# Editing a nanobody against molybdopterin-guanine dinucleotide biosynthesis protein B

The target was bacterial molybdopterin-guanine dinucleotide biosynthesis protein B. Its site lay mainly near the C terminus, across a loop, a short strand, a helix and the tail.

Target sequence: MIKEARVIPVITIVGWSGSGKTTLLEKLIPELGRRGYRVATVKHHGGGFEMDREGKDTWRHRKAGAVCTVLSSPEQLALVRDMDHDASLDEIRLGFVHDADIILAEGFKSERMPKIEVFRGSPGMEPIFAASDELVAMVSDRPCETTAPCLGLDDIADLADLIESRFLAE

Starting nanobody: QVQLQESGGGLVQPGGSLRLSCAASGSTKKIKEYGWYRQPPGKQREWVATILENGKKFYADSVKGRFAISRDNAKNTVYLQMNDLKPEDTAVYYCNAYHPFEASWGQGTQVTVSS

Co-folded model of the target and the binder:
Amino acid sequence: MIKEARVIPVITIVGWSGSGKTTLLEKLIPELGRRGYRVATVKHHGGGFEMDREGKDTWRHRKAGAVCTVLSSPEQLALVRDMDHDASLDEIRLGFVHDADIILAEGFKSERMPKIEVFRGSPGMEPIFAASDELVAMVSDRPCETTAPCLGLDDIADLADLIESRFLAE
Amino acid sequence: QVQLQESGGGLVQPGGSLRLSCAASGSTKKIKEYGWYRQPPGKQREWVATILENGKKFYADSVKGRFAISRDNAKNTVYLQMNDLKPEDTAVYYCNAYHPFEASWGQGTQVTVSS
Repeated sequence: MIKEARVIPVITIVGWSGSGKTTLLEKLIPELGRRGYRVATVKHHGGGFEMDREGKDTWRHRKAGAVCTVLSSPEQLALVRDMDHDASLDEIRLGFVHDADIILAEGFKSERMPKIEVFRGSPGMEPIFAASDELVAMVSDRPCETTAPCLGLDDIADLADLIESRFLAE
Repeated sequence: QVQLQESGGGLVQPGGSLRLSCAASGSTKKIKEYGWYRQPPGKQREWVATILENGKKFYADSVKGRFAISRDNAKNTVYLQMNDLKPEDTAVYYCNAYHPFEASWGQGTQVTVSS
């Protein structure tokens, strides 16, 4: 349990569909881990989802009407729970994420949170948050005029340096 | 708790140079990053350059090769050397400083590049 009012920092990873948000996360997570930080992730999905495999015992429990299922092992725990509302990032950060140094949230672009935007240039497309005060960095395959540092798609160490400097250094 | 004061702006002809300074005071030992930003007339504020505690430097493409950011930790001061200035560089220039969970901004200094 966190003592005091200190909360785990959250940065949202945002951008157009197909821009490479998940690809960026796949590179950034191990880089922060290599530096000794414990990373948690959150992803918003606007519709229903199924994380459990069809036919597994817990899937069958849920199909039978269980409002919460827990699969526990010596090394892992998975929980699927019905919600009566769409949880905010703050609710998730404070109530469901523990033992992490940072949360990287894929999506949640309407939340007022620090943001990293991933942008791949396409005809007629512009970055969504280039003028936002919440932008921590733009990660792009091309130069962008933005309110925040602009880094290349493979500048993962530089991005992690920036994140560490702003959110993790103490 | 950190105060920032910019200086060094002014009127300069195209092709000229200026050196901006930003002095930090207050709780300066925890500053991890300095940045320079600018707001051109009628436009949004845009990022110009960043220098991290470890000396790593980043530049916007529009200023690469012309501007150089540096810091003097003994004086708690960050600099922006601006060379080969163009009319497009006309803006109010702001420095900022990041301490974990906190950013501080200066009041800005005007740079005008005009023939």

All structures and binding effects, however plausible, were predictions rather than measurements. Numbering is sequential along each chain, without an antibody scheme. Each design was made by editing the template, the best nanobody so far.

Initially, the binder's framework Trp47 formed a backbone hydrogen bond with target Thr146. Binder Lys56 (CDR2) formed salt bridges with target Asp158 and Asp161, and binder Glu33 (CDR1) with target Arg166.

## p.Phe58Arg/p.Tyr98Leu/p.Pro100Gln/p.Phe101Leu

The change was p.Phe58Arg/p.Tyr98Leu/p.Pro100Gln/p.Phe101Leu, and the predicted hold on the target was far looser. Binder Phe58 (CDR2) had rested against target Asp158, and binder Tyr98 (CDR3) against target Arg166. Losing these rings may have mattered, but no reliable complex emerged. The template stayed.

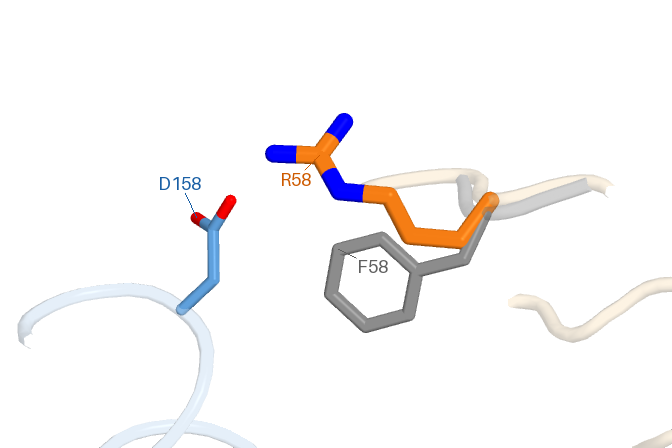
p.Phe58Arg overlaid on the template's pose near target Asp158, with the old side chain gray, the new orange and target residues blue. Only one of the repeated predictions is pictured each time, with dashes for its possible hydrogen bonds; only those that persist from model to model count as bonds in the text.

## p.Lys32Arg/p.Tyr98Trp

What p.Lys32Arg/p.Tyr98Trp did was improve predicted binding, giving a new template. In CDR1, Arg32 retained lysine's contact with target Ala169 but not Ser165. Binder Trp98 still lay against target Arg166, and binder Phe101 now reached target Phe167. The broader indole may have covered the arginine better, although neither edit was tested alone.

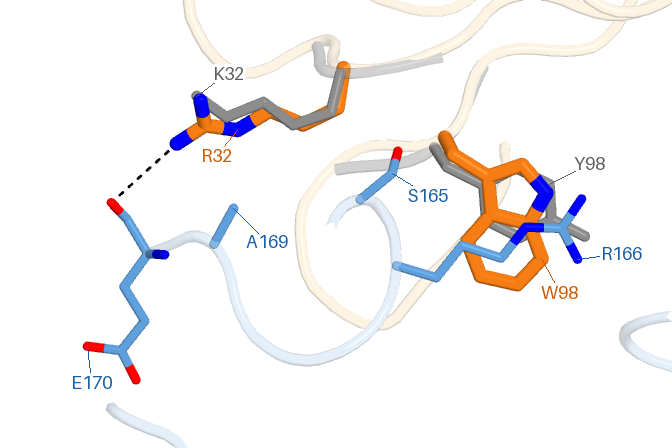
p.Lys32Arg/p.Tyr98Trp with target Ser165, Arg166, Ala169 and Glu170.

## p.Arg32Ser/p.Phe58Glu

The p.Arg32Ser/p.Phe58Glu design was dropped, with far worse predicted binding and no dependable placement. In the template, Arg32 touched target Ala169, and Phe58 touched target Leu151 and Asp158. Glutamate plausibly exchanged that packing for repulsion from the aspartate.

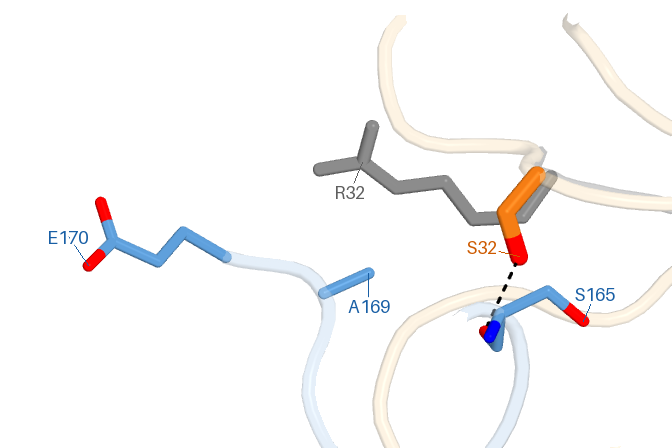
p.Arg32Ser with target Ser165, Ala169 and Glu170.

## p.Lys56Arg/p.Trp98Gln

With p.Lys56Arg/p.Trp98Gln, the modelled hold was much looser and the geometry uncertain. Arginine preserved the charge that had paired with target Asp158 and Asp161, whereas glutamine removed the ring beside target Arg166. Suspicion therefore fell on glutamine, without clearing arginine.

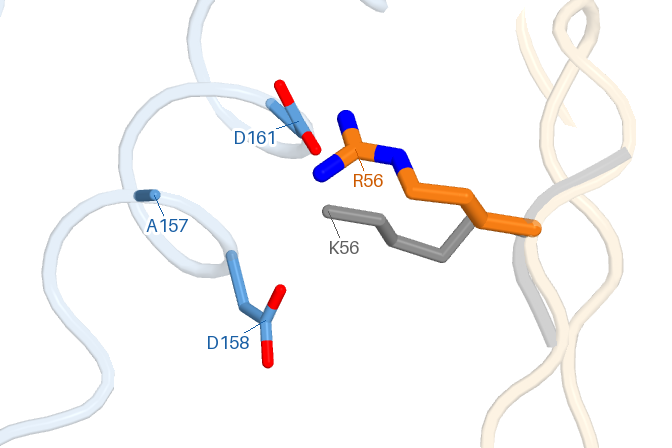
p.Lys56Arg overlaid on the template's pose near target Ala157, Asp158 and Asp161.

## p.Arg32Gly/p.Leu52His

In essence, p.Arg32Gly/p.Leu52His sharply reduced predicted binding. Glycine removed the side chain that met target Ala169, while histidine replaced the CDR2 leucine against target Asp161. Lost packing and a more flexible CDR1 were possible causes, but no trustworthy structure showed them.

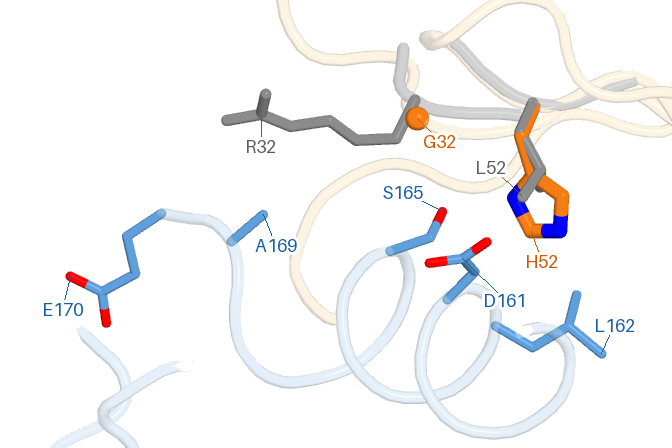
p.Arg32Gly/p.Leu52His overlaid on the template's pose near target Asp161, Ser165 and Ala169.

## p.Arg32Asn/p.Phe58Asn/p.Trp98Glu/p.Phe101Lys

The p.Arg32Asn/p.Phe58Asn/p.Trp98Glu/p.Phe101Lys design was discarded, being predicted to bind far worse. Polar side chains replaced rings that had covered target Leu151, Asp158, Arg166 and Phe167. The binder could not be placed reliably, suggesting that a charge complementary to target Arg166 was insufficient compensation.

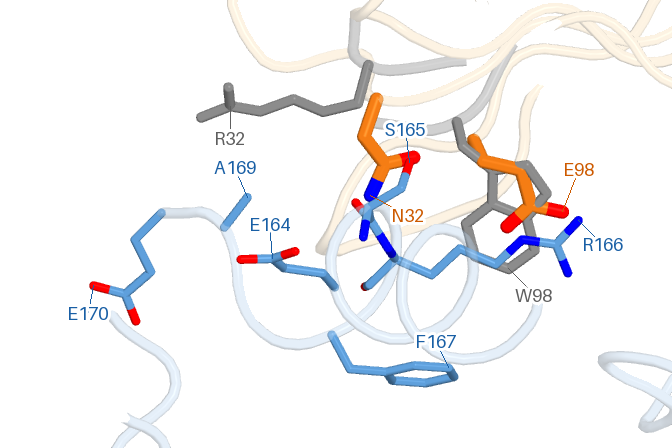
p.Arg32Asn/p.Trp98Glu overlaid on the template's pose near target Ser165, Arg166 and Ala169.

## p.Asn54Gly/p.Trp98Tyr/p.Phe101Leu

After p.Asn54Gly/p.Trp98Tyr/p.Phe101Leu, the computed hold was far looser, with no convincing complex. Binder Asn54 had only grazed target Asp161, while binder Trp98 and Phe101 had engaged target Arg166 and Phe167. Tyr98 had been accommodated in the starting nanobody, so its return alone seemed an incomplete explanation.

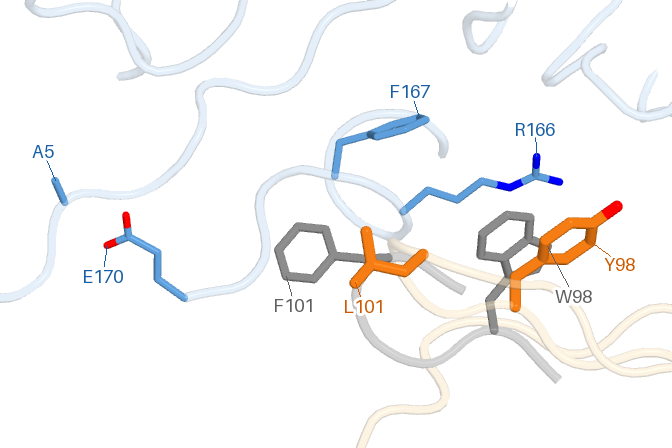
p.Trp98Tyr/p.Phe101Leu with target Arg166, Phe167 and Glu170.

## p.Arg32His/p.Glu33Tyr/p.Leu52Ile/p.Phe58Asp

What p.Arg32His/p.Glu33Tyr/p.Leu52Ile/p.Phe58Asp did was greatly weaken expected binding, leaving the new contacts unresolved. Tyrosine could not reproduce Glu33's salt bridge to target Arg166, and aspartate may have been repelled by target Asp158.

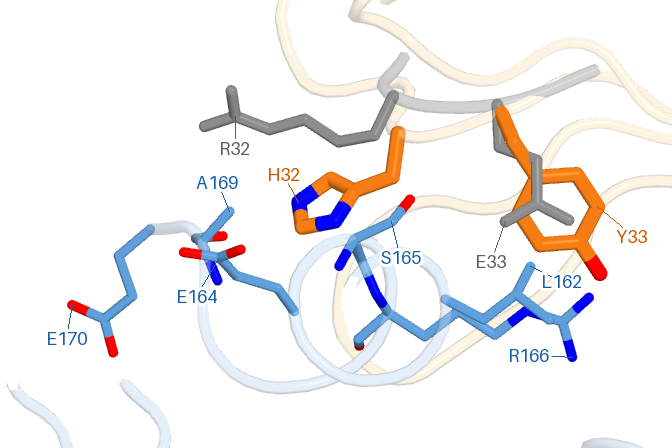
p.Arg32His/p.Glu33Tyr overlaid on the template's pose near target Ser165, Arg166 and Ala169.

## p.Leu52Tyr/p.Phe58Ser

The p.Leu52Tyr/p.Phe58Ser design was dropped for worse predicted binding. Tyrosine added target Leu162 and Ser165 to leucine's Asp161 contact, but serine lost target Leu151. The binder shifted, breaking Trp47's hydrogen bond to target Thr146 and Lys56's salt bridge to target Asp158. These losses probably outweighed the added packing.

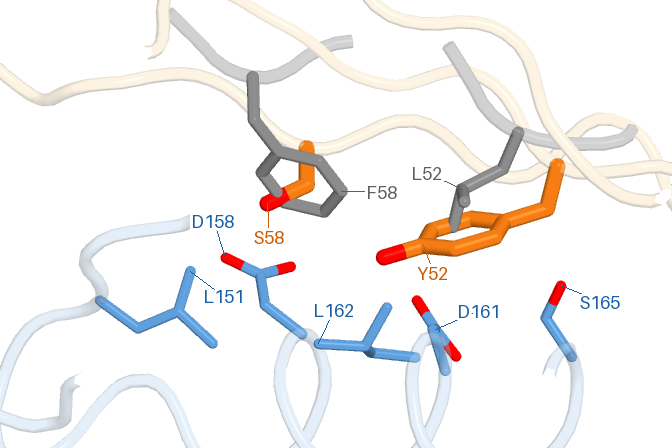
p.Leu52Tyr/p.Phe58Ser with target Leu151, Asp158, Asp161, Leu162 and Ser165.

## p.Phe58Leu/p.Pro100Val/p.Phe101Gly

The change was p.Phe58Leu/p.Pro100Val/p.Phe101Gly, and the predicted hold was far tighter, making this the template. Binder Leu58 kept target Leu151 but released Asp158. Whereas proline had only brushed the target, Val100 took over the contact with target Phe167 from Phe101, and Gly101 preserved the backbone hydrogen bond to target Arg166. Binder Arg32 also exchanged target Ala169 for a hydrogen bond to the Leu168 backbone. Greater backbone freedom may have let CDR3 settle, although the edits' contributions were not separated.

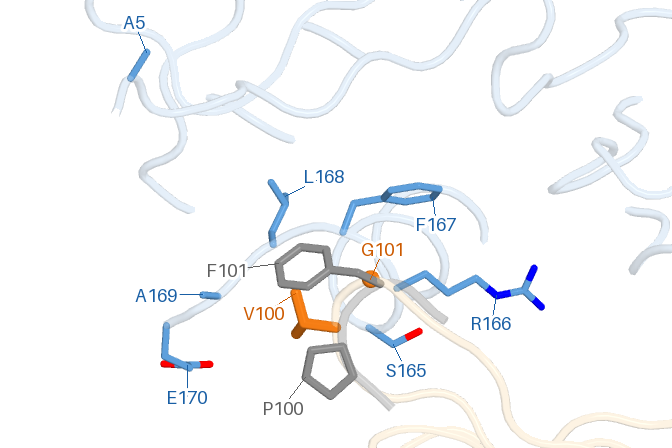
p.Pro100Val/p.Phe101Gly with target Arg166, Phe167, Leu168 and Ala169.

## p.Glu33Val/p.Leu58Val

Essentially, p.Glu33Val/p.Leu58Val cut predicted binding severely, and no credible arrangement remained. Valine could not make glutamate's hydrogen bond to target Ser165 or salt bridge to Arg166. The shorter side chain at binder position 58 may also have fallen short of target Leu151.

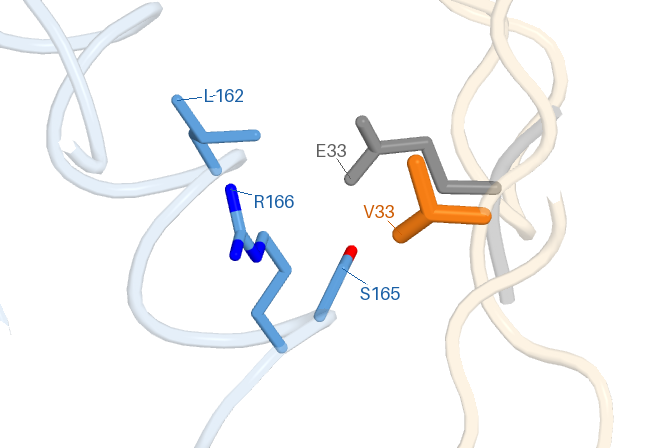
p.Glu33Val with target Leu162, Ser165 and Arg166.

## p.Lys56Pro/p.Trp98Glu/p.Val100Ala

The p.Lys56Pro/p.Trp98Glu/p.Val100Ala design was rejected, with far weaker modelled binding and uncertain placement. Proline removed the charge that paired with target Asp158 and Asp161. The other edits presumably reduced packing against target Arg166 and Phe167.

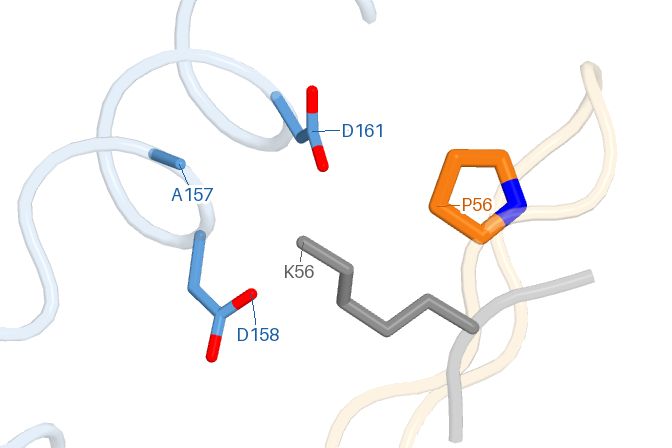
p.Lys56Pro with target Ala157, Asp158 and Asp161.

## p.Glu33Leu/p.Trp98Glu/p.His99Tyr/p.Val100Leu

With p.Glu33Leu/p.Trp98Glu/p.His99Tyr/p.Val100Leu, the expected hold was far looser. CDR3 left target Arg166 and Phe167 for another surface: Glu98 paired with target Arg93, Tyr99 hydrogen-bonded to target Asp133, and Leu100 met target Met113, Pro114 and Glu134. These contacts probably reflected a lost fit at the original site.

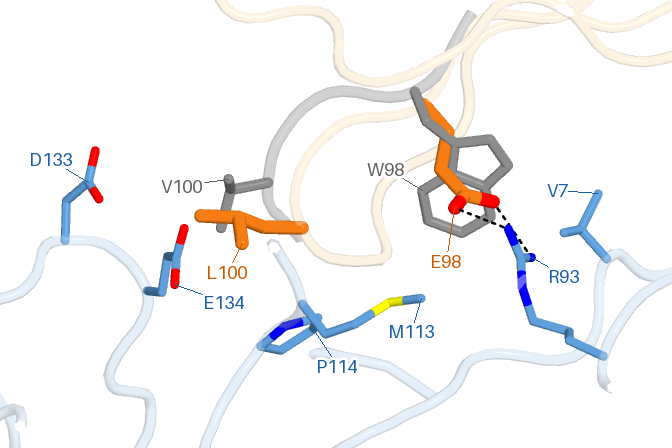
p.Trp98Glu/p.Val100Leu near target Arg93, Met113, Pro114 and Glu134, with the template overlaid on the new pose.

## p.Arg32Lys/p.Leu52Ser

What p.Arg32Lys/p.Leu52Ser did was reduce predicted binding. Lysine still touched target Ser165 but lacked arginine's hydrogen bond to the Leu168 backbone, and serine lost target Asp161. Binder Trp47 also parted from target Cys150. Both the guanidinium group and leucine's bulk may have been useful.

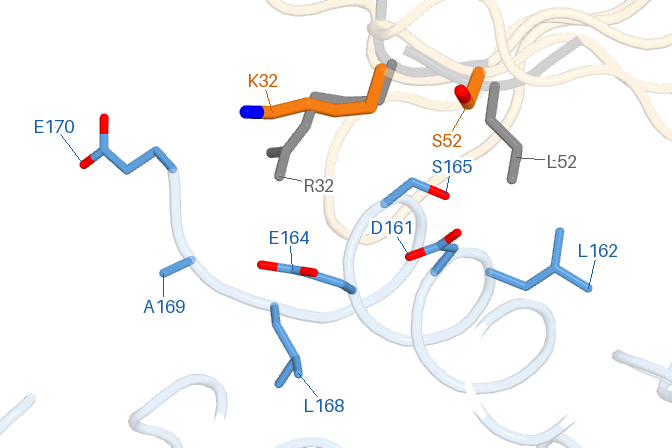
p.Arg32Lys/p.Leu52Ser with target Asp161, Ser165 and Leu168.

## p.Lys29Ser/p.Leu52Phe/p.His99Glu/p.Glu102Arg

The p.Lys29Ser/p.Leu52Phe/p.His99Glu/p.Glu102Arg design became the template, with better predicted binding. Phenylalanine kept target Asp161 and added Leu162, while binder Arg32 gained a hydrogen bond to the target's Glu164 backbone. Binder positions 29 and 102 still made no stable contact, and 99 remained marginal. The ring's hydrophobic packing was thus the likeliest contributor, though charge effects could not be excluded.

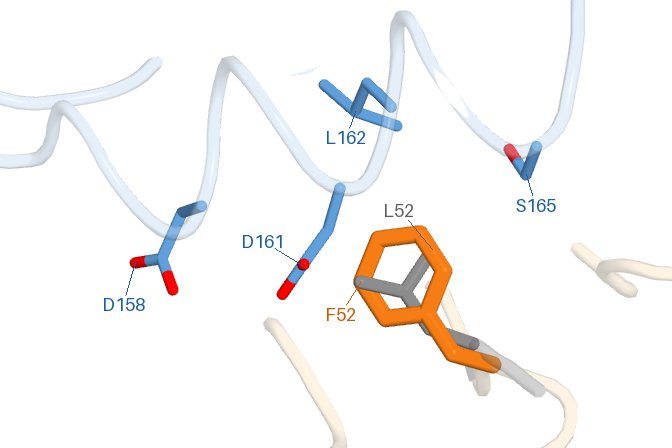
p.Leu52Phe with target Asp158, Asp161, Leu162 and Ser165.

## p.Arg32Lys/p.Trp98Tyr/p.Gly101Leu

After p.Arg32Lys/p.Trp98Tyr/p.Gly101Leu, the computed hold was much looser. Lysine kept the template's salt bridge to target Glu170 but lost the Glu164 hydrogen bond, and binder Val100 lost target Leu168. Yet tyrosine added a hydrogen bond to target Arg166, and leucine reached target Phe167. The contacts did not fully explain so large a decline.

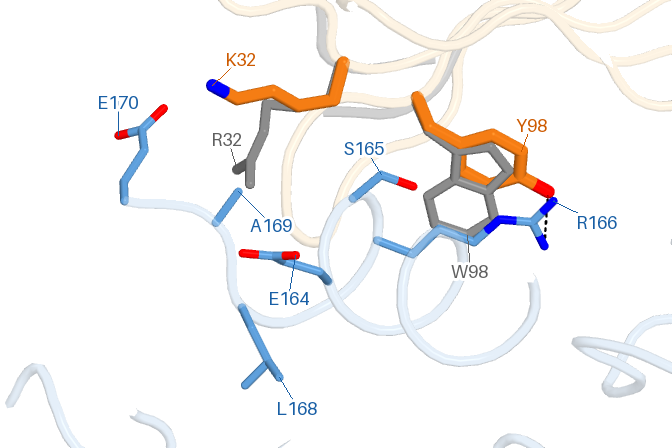
p.Arg32Lys/p.Trp98Tyr with target Glu164, Arg166 and Glu170.

## p.Glu33Leu/p.Glu99Gln

In effect, p.Glu33Leu/p.Glu99Gln left predicted binding about as it was, and the template stayed. Leucine rested against target Ser165, giving up glutamate's hydrogen bond there and its salt bridge to Arg166, while binder position 99 remained peripheral. The salt bridge therefore appeared dispensable in this setting.

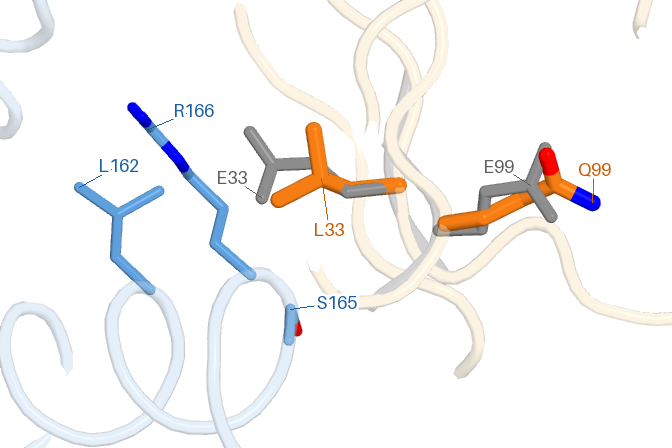
p.Glu33Leu/p.Glu99Gln with target Leu162, Ser165 and Arg166.

## What the predictions favored

The best design carried p.Lys29Ser/p.Lys32Arg/p.Leu52Phe/p.Phe58Leu/p.Tyr98Trp/p.His99Glu/p.Pro100Val/p.Phe101Gly/p.Glu102Arg. It was predicted to bind far better than the starting nanobody, through a confidently modelled interface.

Its sequence: QVQLQESGGGLVQPGGSLRLSCAASGSTSKIREYGWYRQPPGKQREWVATIFENGKKLYADSVKGRFAISRDNAKNTVYLQMNDLKPEDTAVYYCNAWEVGRASWGQGTQVTVSS

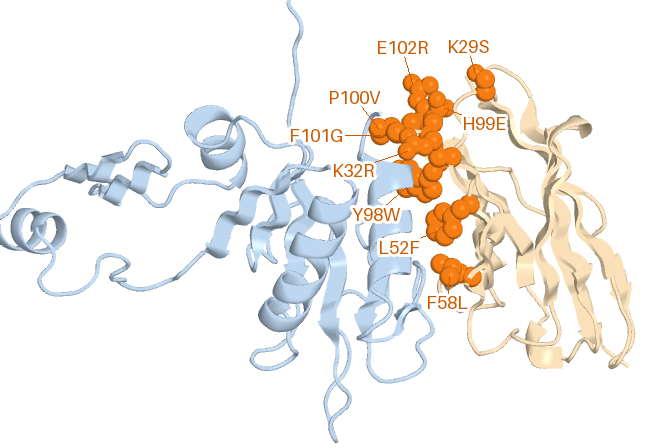
The whole complex, with the target pale blue, the binder pale orange and side chains differing from the start as orange spheres.

Because edits came in groups, preferences at single positions remained inferences. In CDR3, the predictions favored a broad ring, Trp98, against target Arg166; a compact hydrophobe, Val100, against target Phe167 and Leu168; and Gly101, bonded through its backbone to target Arg166. In CDR1 they favored Arg32, reaching the target's Glu164 backbone and Glu170, while position 33 accepted glutamate or, alongside Gln99, leucine.

In CDR2 they favored aromatic Phe52 over target Asp161 and Leu162, positive Lys56 between target Asp158 and Asp161, and nonpolar Leu58 near target Leu151 and Asp158. Framework Trp47, never edited, lay along the target's loop at Thr146, Ala148 and Pro149. The predictions argued against combinations that replaced the binder's Trp98 or Lys56, shortened its Arg32, or put polar or charged side chains at its position 58.